# Fitting a nanobody to a DUF4224 protein

The surface this nanobody covers is a set of helices and adjoining loops, where hydrophobic side chains lie among charged ones. It belongs to a DUF4224 domain-containing protein from Betaproteobacteria. Every structure and outcome here is computed, and none comes from measurement.

Target sequence: MSQTFLTQDEVRELTGRTKFKSQDHVLSVLGIEHKVRPDGSMIVLRAHVEQLLGCGTSKRPRSHEYEIDRSLM

Starting nanobody: ELQLVESGGGLVQAGGSLTVSCAASGRGGNFVAEAWSRQAPGKERELVAGIISNVITKYADTVKGRFTISRDNAKNTLYLQMNSLKPEDTAMYYCAALTTSDDGNVEVYEYWGQGTQVTVSG

In silico complex, binder last:
């Protein structure tokens, strides 16, 4: 079953954090678009999280280095 | 320092199966995402399969139904089971990991292995 939004357990797994403000910070650092509910919990679209995998396809550092990828994309 | 080492590549006939493994050693913080990518001669590297924590598993359309990504947390090893192999699957297969630090200064790190060759004849 694919839900449109991540569950609170999934956000905790993804960020490795239990506090809402910490979750917010990690999502921002990872470049994952999200919103915050009135109770402080995270609204994260599943499709936005999938974009992390698009970034992971390009990188082996070479002297030219950074093809950009990921949140890095 | 986290190191990723792939193994299990080799020569296999079309229609066959092969499992490649990616052993992670050292410390890399919190694993956010892990993936297998591949690069065939003369082509761009492409995502084959990825797993984001316990949240999302995704496959390239070209391998759906044939390949399965999985992780053994006890062995800290990522697997790619490849079934019904085709000559078009011939490539160097790389594993990659995306991690974040566990401290208050959240930083993102990306690691790659050196790759393992998979060659499908026939």

Numbering runs sequentially along each chain, without an antibody scheme, and CDR1 to CDR3 are the nanobody's binding loops. Each mutant is compared with the parent, the best design so far.

## V108Y

Binder Val108, in CDR3, rests against target Leu30. What happens with tyrosine in its place?

Prediction: The substitution is predicted to impair binding severely. No reliable bound arrangement emerges, perhaps because the ring needs more room than this helix face offers.

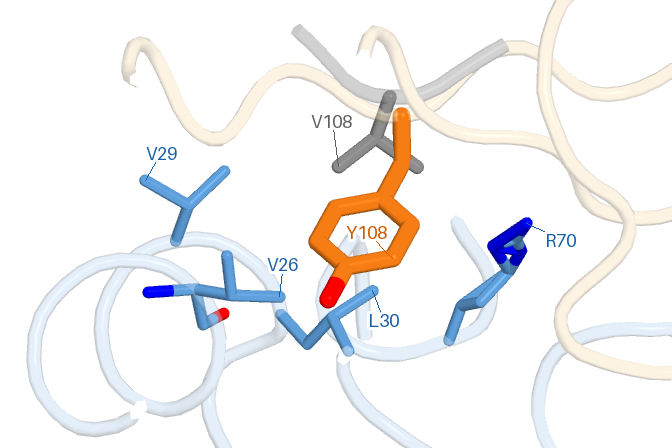
V108Y laid onto the parent's pose, with the old side chain gray, the new one orange, and target Val26, Val29, Leu30 and Arg70 blue. Only one of the repeated predictions is pictured each time, with dashes for its possible hydrogen bonds; only those that persist from model to model count as bonds in the text.

## D103L

The backbone of binder Asp103, in CDR3, hydrogen-bonds to target Arg17. How does leucine fare here?

Prediction: Leucine is predicted to impair binding, and the mutant cannot be placed with confidence. A hydrophobic side chain may disturb the loop shape that presents the backbone to the arginine.

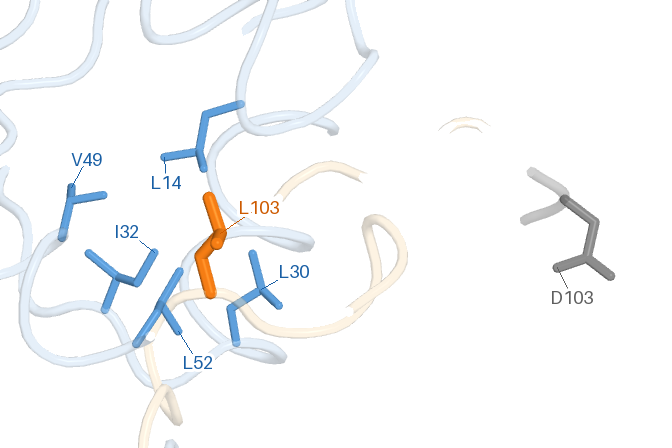
D103L laid onto the parent's pose, with target Leu14, Leu30, Ile32, Val49 and Leu52.

## G104D

Next along CDR3, Gly104 only grazes target His25. What does aspartate do?

Prediction: It is predicted to improve binding, and this mutant becomes the parent. Asp104 still hardly reaches His25, though binder Leu98 now meets target Leu52. The benefit may be indirect, since replacing a flexible glycine can steady a loop.

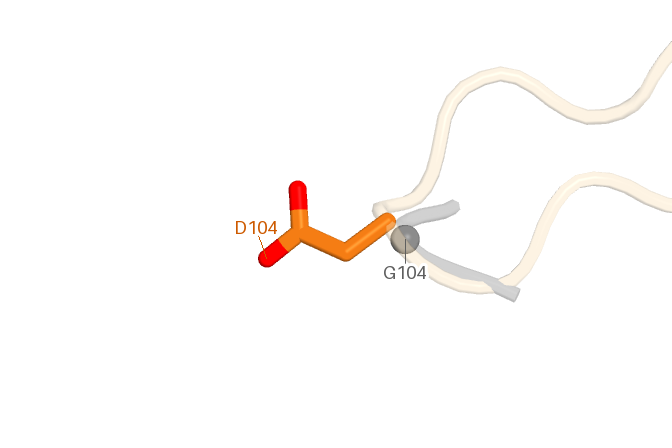
G104D, with no target residue near enough to be drawn.

## D103G

Binder Asp103 reaches target Arg17 through its backbone. What if glycine removes the side chain?

Prediction: Binding is predicted to stay about the same, so the parent is kept. The Arg17 bond survives, and the backbone of binder Asp104 gains a hydrogen bond to target His25. The acidic side chain at 103 appears dispensable in this parent.

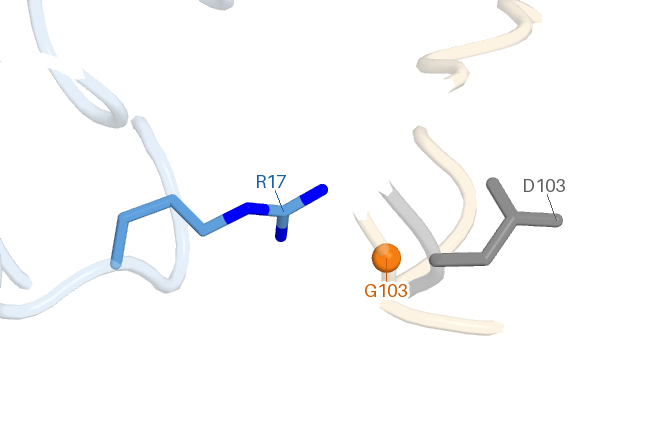
D103G beside target Arg17.

## D102K

In the parent, CDR3 Asp102 also makes a backbone hydrogen bond to target Arg17. How does reversing its charge with lysine play out?

Prediction: Little change in binding is predicted, and aspartate stays. Lys102 keeps the bond, while binder Leu98 loses touch with target Leu52. The swap is probably tolerated because the bond uses main-chain atoms.

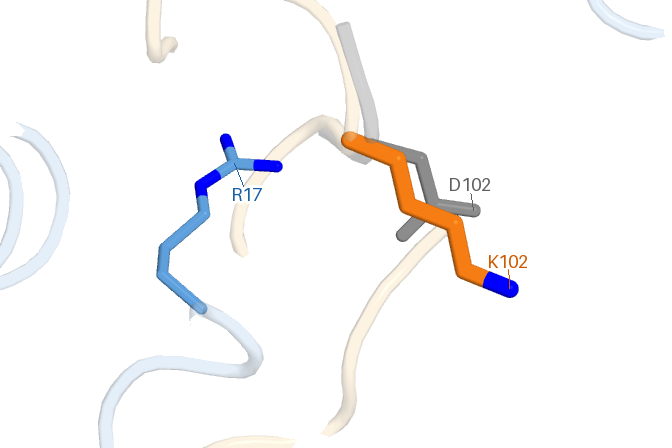
D102K near target Arg17, with the parent laid onto the new pose.

## A33L

Binder Ala33, in CDR1, brushes target Leu53. What comes of extending it to leucine?

Prediction: The mutant is predicted to bind much like the parent and is not carried forward. Leu33 contacts target Leu52 and Leu53. As the binder shifts, its Asn30 and Leu47 gain contacts while its Ile52, Leu98 and Val108 lose some, so the changes may cancel.

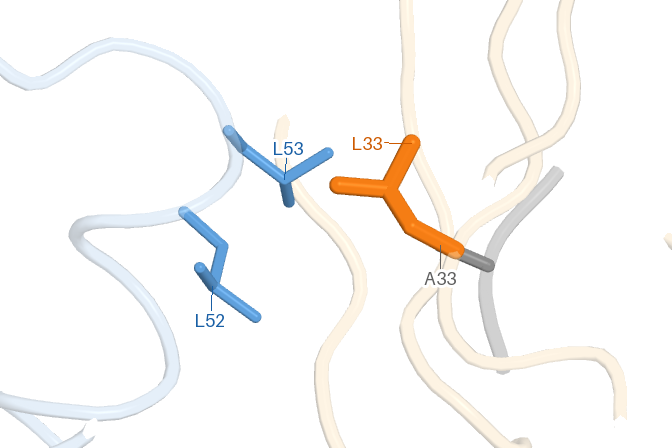
A33L with target Leu52 and Leu53.

## G50Y

Binder Gly50, in CDR2, lies just within reach of target Leu53. What follows when it becomes tyrosine?

Prediction: Tyrosine is predicted to impair binding greatly, leaving no dependable model of the complex. The ring probably crowds a spot where the two proteins approach closely.

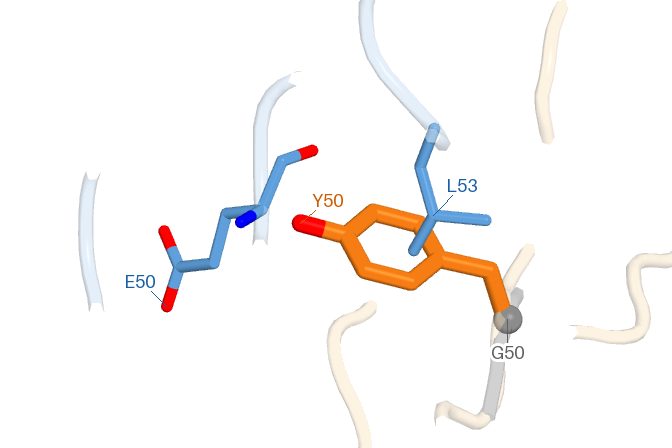
G50Y laid onto the parent's pose, with target Glu50 and Leu53.

## V55D

CDR2 Val55 sits against target Leu6 and Glu10, and its backbone hydrogen-bonds to target Arg46. How does aspartate suit these neighbours?

Prediction: V55D is predicted to impair binding sharply. The binder finds no convincing placement, plausibly because the carboxylate gives up a hydrophobic contact and brings negative charge beside Glu10.

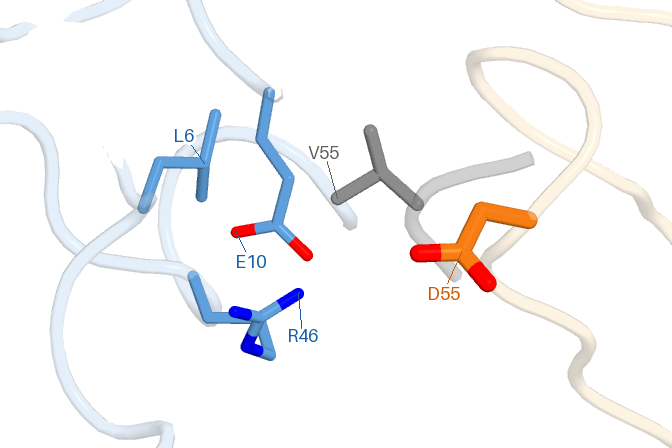
V55D laid onto the parent's pose, with target Leu6, Glu10 and Arg46.

## V55I

What if the same binder valine, next to target Leu6, Glu10 and Arg46, becomes isoleucine?

Prediction: Isoleucine is predicted to improve binding and joins G104D in the parent. In a shifted pose, Ile55 keeps valine's contacts and also reaches target Leu14. Its extra carbon likely fills hydrophobic space that valine leaves open.

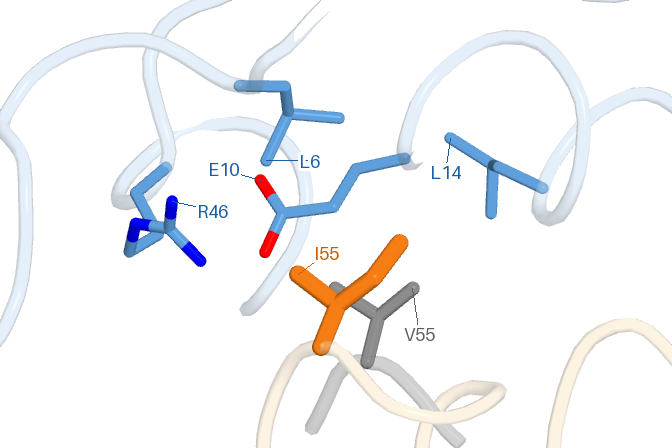
V55I among target Leu6, Glu10, Leu14 and Arg46.

## E110L

CDR3 Glu110 touches target Leu72 in the current parent. What is the effect of trading it for leucine?

Prediction: Predicted binding is essentially unchanged, and the parent stands. The binder moves so that Leu110 meets target Gly56, while binder Glu1 and Trp112 reach target Tyr66 and Thr57, respectively. These contacts toward the target's C-terminus may contribute little.

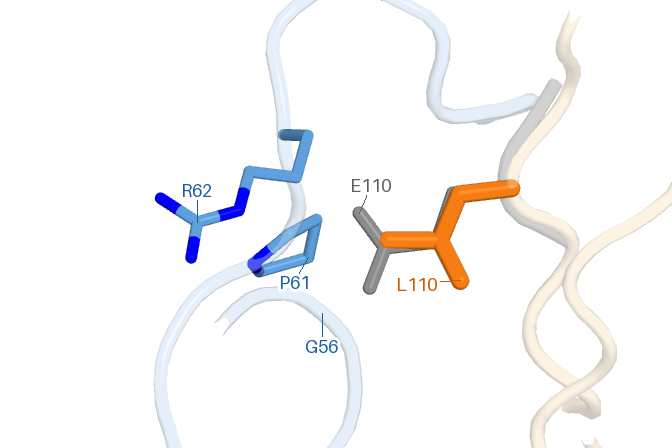
E110L with target Gly56, Pro61 and Arg62, the parent laid onto the new pose.

## I56M

CDR2 Ile56 lies along a target helix, against Arg46, Val49 and Glu50. How does flexible methionine compare?

Prediction: The two are predicted to bind about equally, so isoleucine remains. Met56 retains only Glu50, but the pose shifts and binder Lys58 forms a salt bridge with that glutamate. The new charge pair may offset the lost packing.

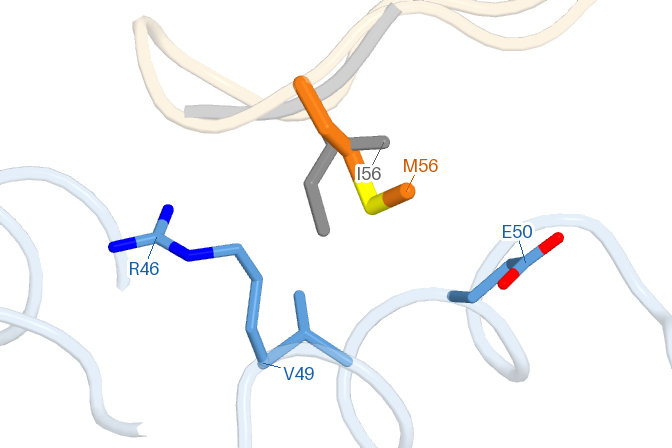
I56M with target Arg46, Val49 and Glu50.

## S101D

CDR3 Ser101 offers its backbone to target Arg17 in a hydrogen bond. What does a negatively charged aspartate do here?

Prediction: This substitution is predicted to impair binding. The pose shifts but the bond persists, so the contacts do not explain the loss.

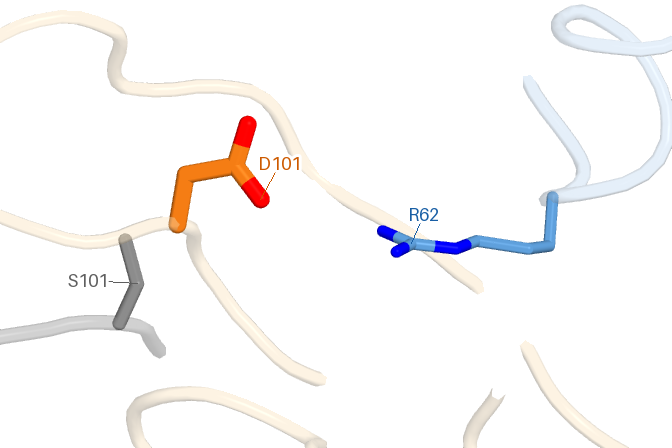
S101D with target Arg62.

## Y109W

CDR3 Tyr109 has no consistent contact with the target. What happens when tryptophan replaces it?

Prediction: Tryptophan is predicted to impair binding severely, and the complex has no trustworthy pose. Direct contacts offer no explanation, though the tyrosine may support the shape of CDR3 in a way the larger ring cannot.

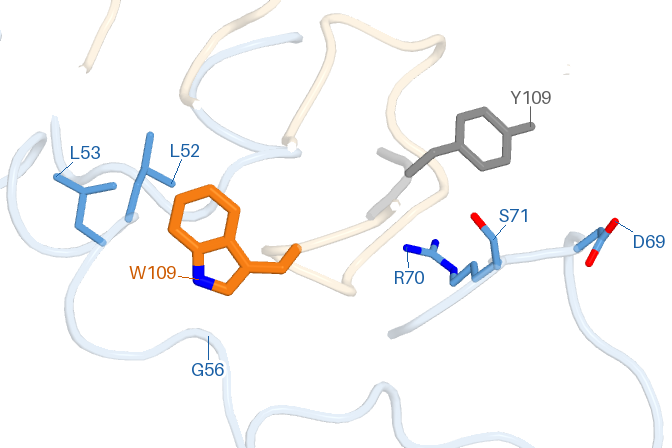
Y109W laid onto the parent's pose, with target Leu52, Leu53, Gly56, Asp69, Arg70 and Ser71.

## V32I

CDR1 Val32 leans on target Leu30. How does isoleucine, one carbon larger, fare?

Prediction: V32I is predicted to impair binding. Ile32 touches target Leu14 as well as Leu30, but the pose shifts. Binder Asn30 loses its hydrogen bond to the Leu14 backbone, and binder Thr100 leaves Leu30. The added contact seems to cost its neighbours more than it brings.

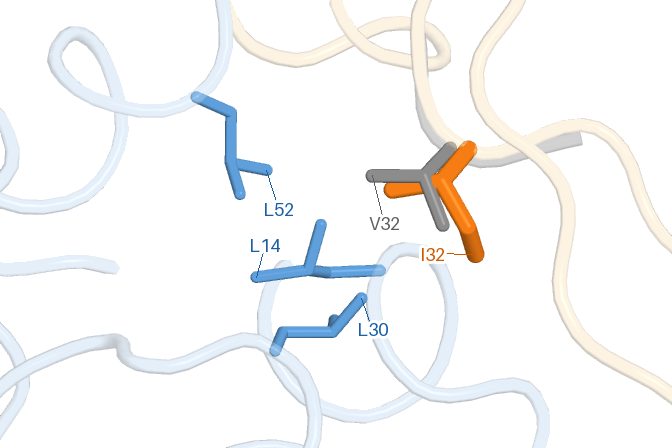
V32I with target Leu14, Leu30 and Leu52.

## I52F

CDR2 Ile52 nestles among target Val49, Leu52 and Leu53. How does this hydrophobic patch receive phenylalanine?

Prediction: The ring is predicted to impair binding greatly. No pose can be assigned with confidence, which suggests that shape matters here as well as hydrophobicity: a broad, flat ring may not fit where a branched chain does.

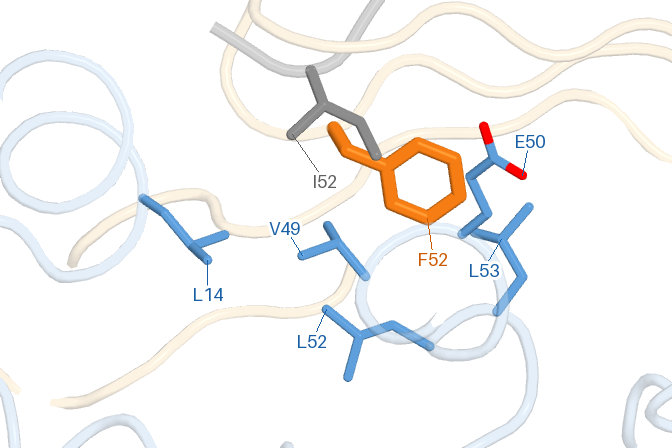
I52F with target Leu14, Val49, Glu50, Leu52 and Leu53.

## V106Y

CDR3 Val106 covers His25, Val26 and Val29 on a target helix. What does tyrosine make of this site?

Prediction: Binding is predicted to hold roughly level, and the parent keeps valine. In a shifted pose, Tyr106 preserves those contacts, adds target Arg17 and Ser22, and hydrogen-bonds to the serine. There appears to be room for a ring, though extra contacts need not bring a net gain.

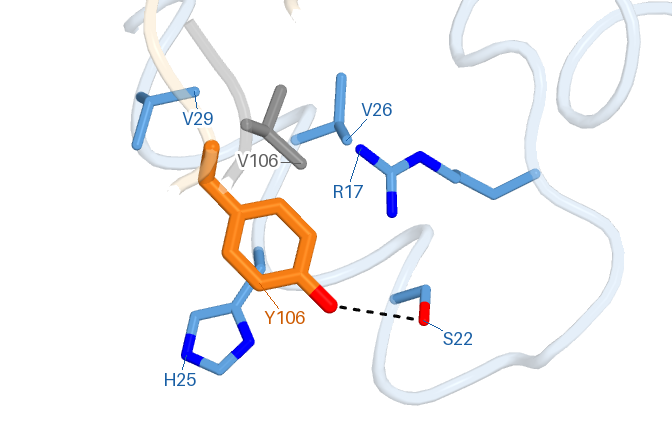
V106Y with target Arg17, Ser22, His25, Val26 and Val29.

## D103R

What if binder Asp103, whose backbone bonds to target Arg17, becomes an arginine itself?

Prediction: Arginine is predicted to impair binding heavily, with no reliable placement of the binder. Since glycine is tolerated and leucine is not, bulk is a likely problem, perhaps compounded here by repulsion from Arg17.

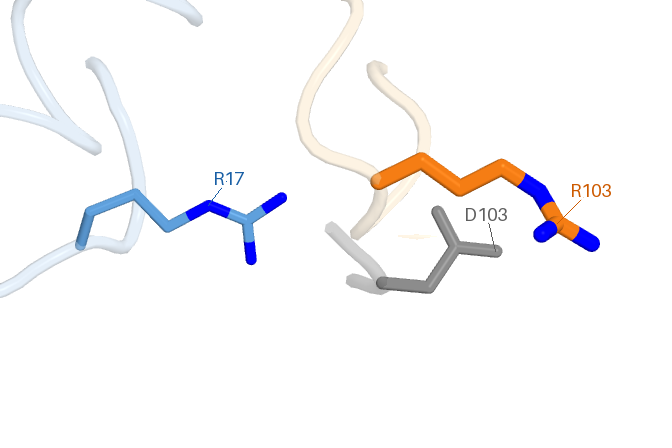
D103R laid onto the parent's pose, beside target Arg17.

## G50W

Binder Gly50 makes only glancing contact with target Leu53. What does tryptophan do in its place?

Prediction: G50W is predicted to impair binding, though less drastically than G50Y in an earlier parent. Trp50 and binder Ala33 meet Leu53 in a shifted pose, while binder Ile52 and Lys58 lose it. Either ring probably displaces existing packing, but size alone cannot explain why tyrosine fares worse.

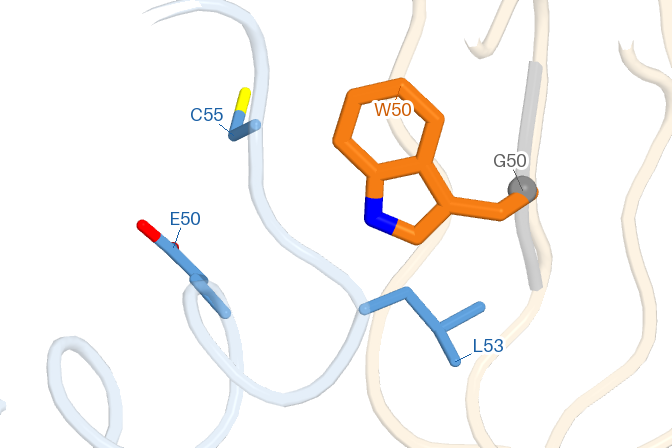
G50W with target Glu50, Leu53 and Cys55, the parent laid onto the new pose.

## N30H

CDR1 Asn30 hydrogen-bonds to the backbone of target Leu14, near the end of a helix. How does histidine compare?

Prediction: Histidine is predicted to improve binding and is carried forward. With the pose adjusted, His30 hydrogen-bonds to the backbones of target Glu13, Leu14 and Gly16 and rests against Thr15 and Gly16. Helix ends expose unpaired backbone groups, which a polar ring may be well placed to satisfy.

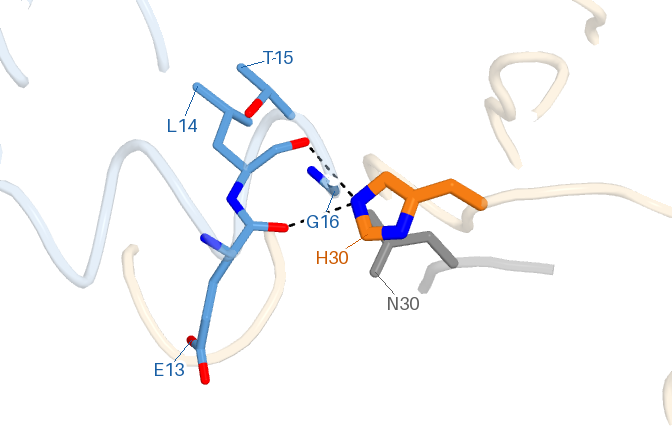
N30H with target Glu13, Leu14, Thr15 and Gly16.

## G104D, V55I and N30H together

The best design in the series carries these three substitutions. It is predicted to bind far better than the starting nanobody, with moderate confidence in the modelled interface.

Final nanobody: ELQLVESGGGLVQAGGSLTVSCAASGRGGHFVAEAWSRQAPGKERELVAGIISNIITKYADTVKGRFTISRDNAKNTLYLQMNSLKPEDTAMYYCAALTTSDDDNVEVYEYWGQGTQVTVSG

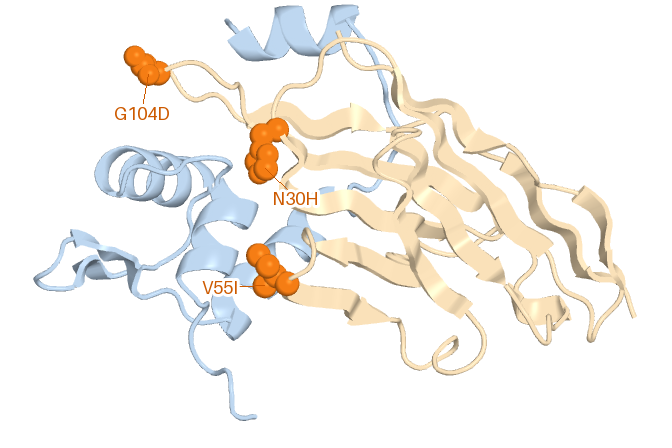
The whole final complex, with the target pale blue, the binder pale orange, and the side chains from N30H, V55I and G104D as orange spheres.

## What this target wants from a binder

The predictions favor aliphatic side chains of well-matched size against the target's helices. Binder Ile52 and Ile56 cover the helix spanning Arg46 to Leu53, Ile55 reaches target Leu6 and Leu14, and binder Val32 and Val108 meet target Leu30. The preferred size is local: going from valine to isoleucine helps at binder position 55 and hurts at 32.

Around this core, the models favor hydrogen bonds involving backbone atoms. Binder His30 engages the helix end at target Glu13 to Gly16, while the main chain of binder residues 101 to 103 holds target Arg17. That loop does best with serine at 101, aspartate or glycine at 103, and aspartate at 104.

In the binder, the predictions argue against aromatic rings at 50, 52 and 108, tryptophan at 109, aspartate at 55 or 101, and bulky side chains at 103. The substitutions tried at 33, 56, 102, 106 and 110 are tolerated without clear benefit, so an added contact is best judged alongside what happens to the rest of the interface.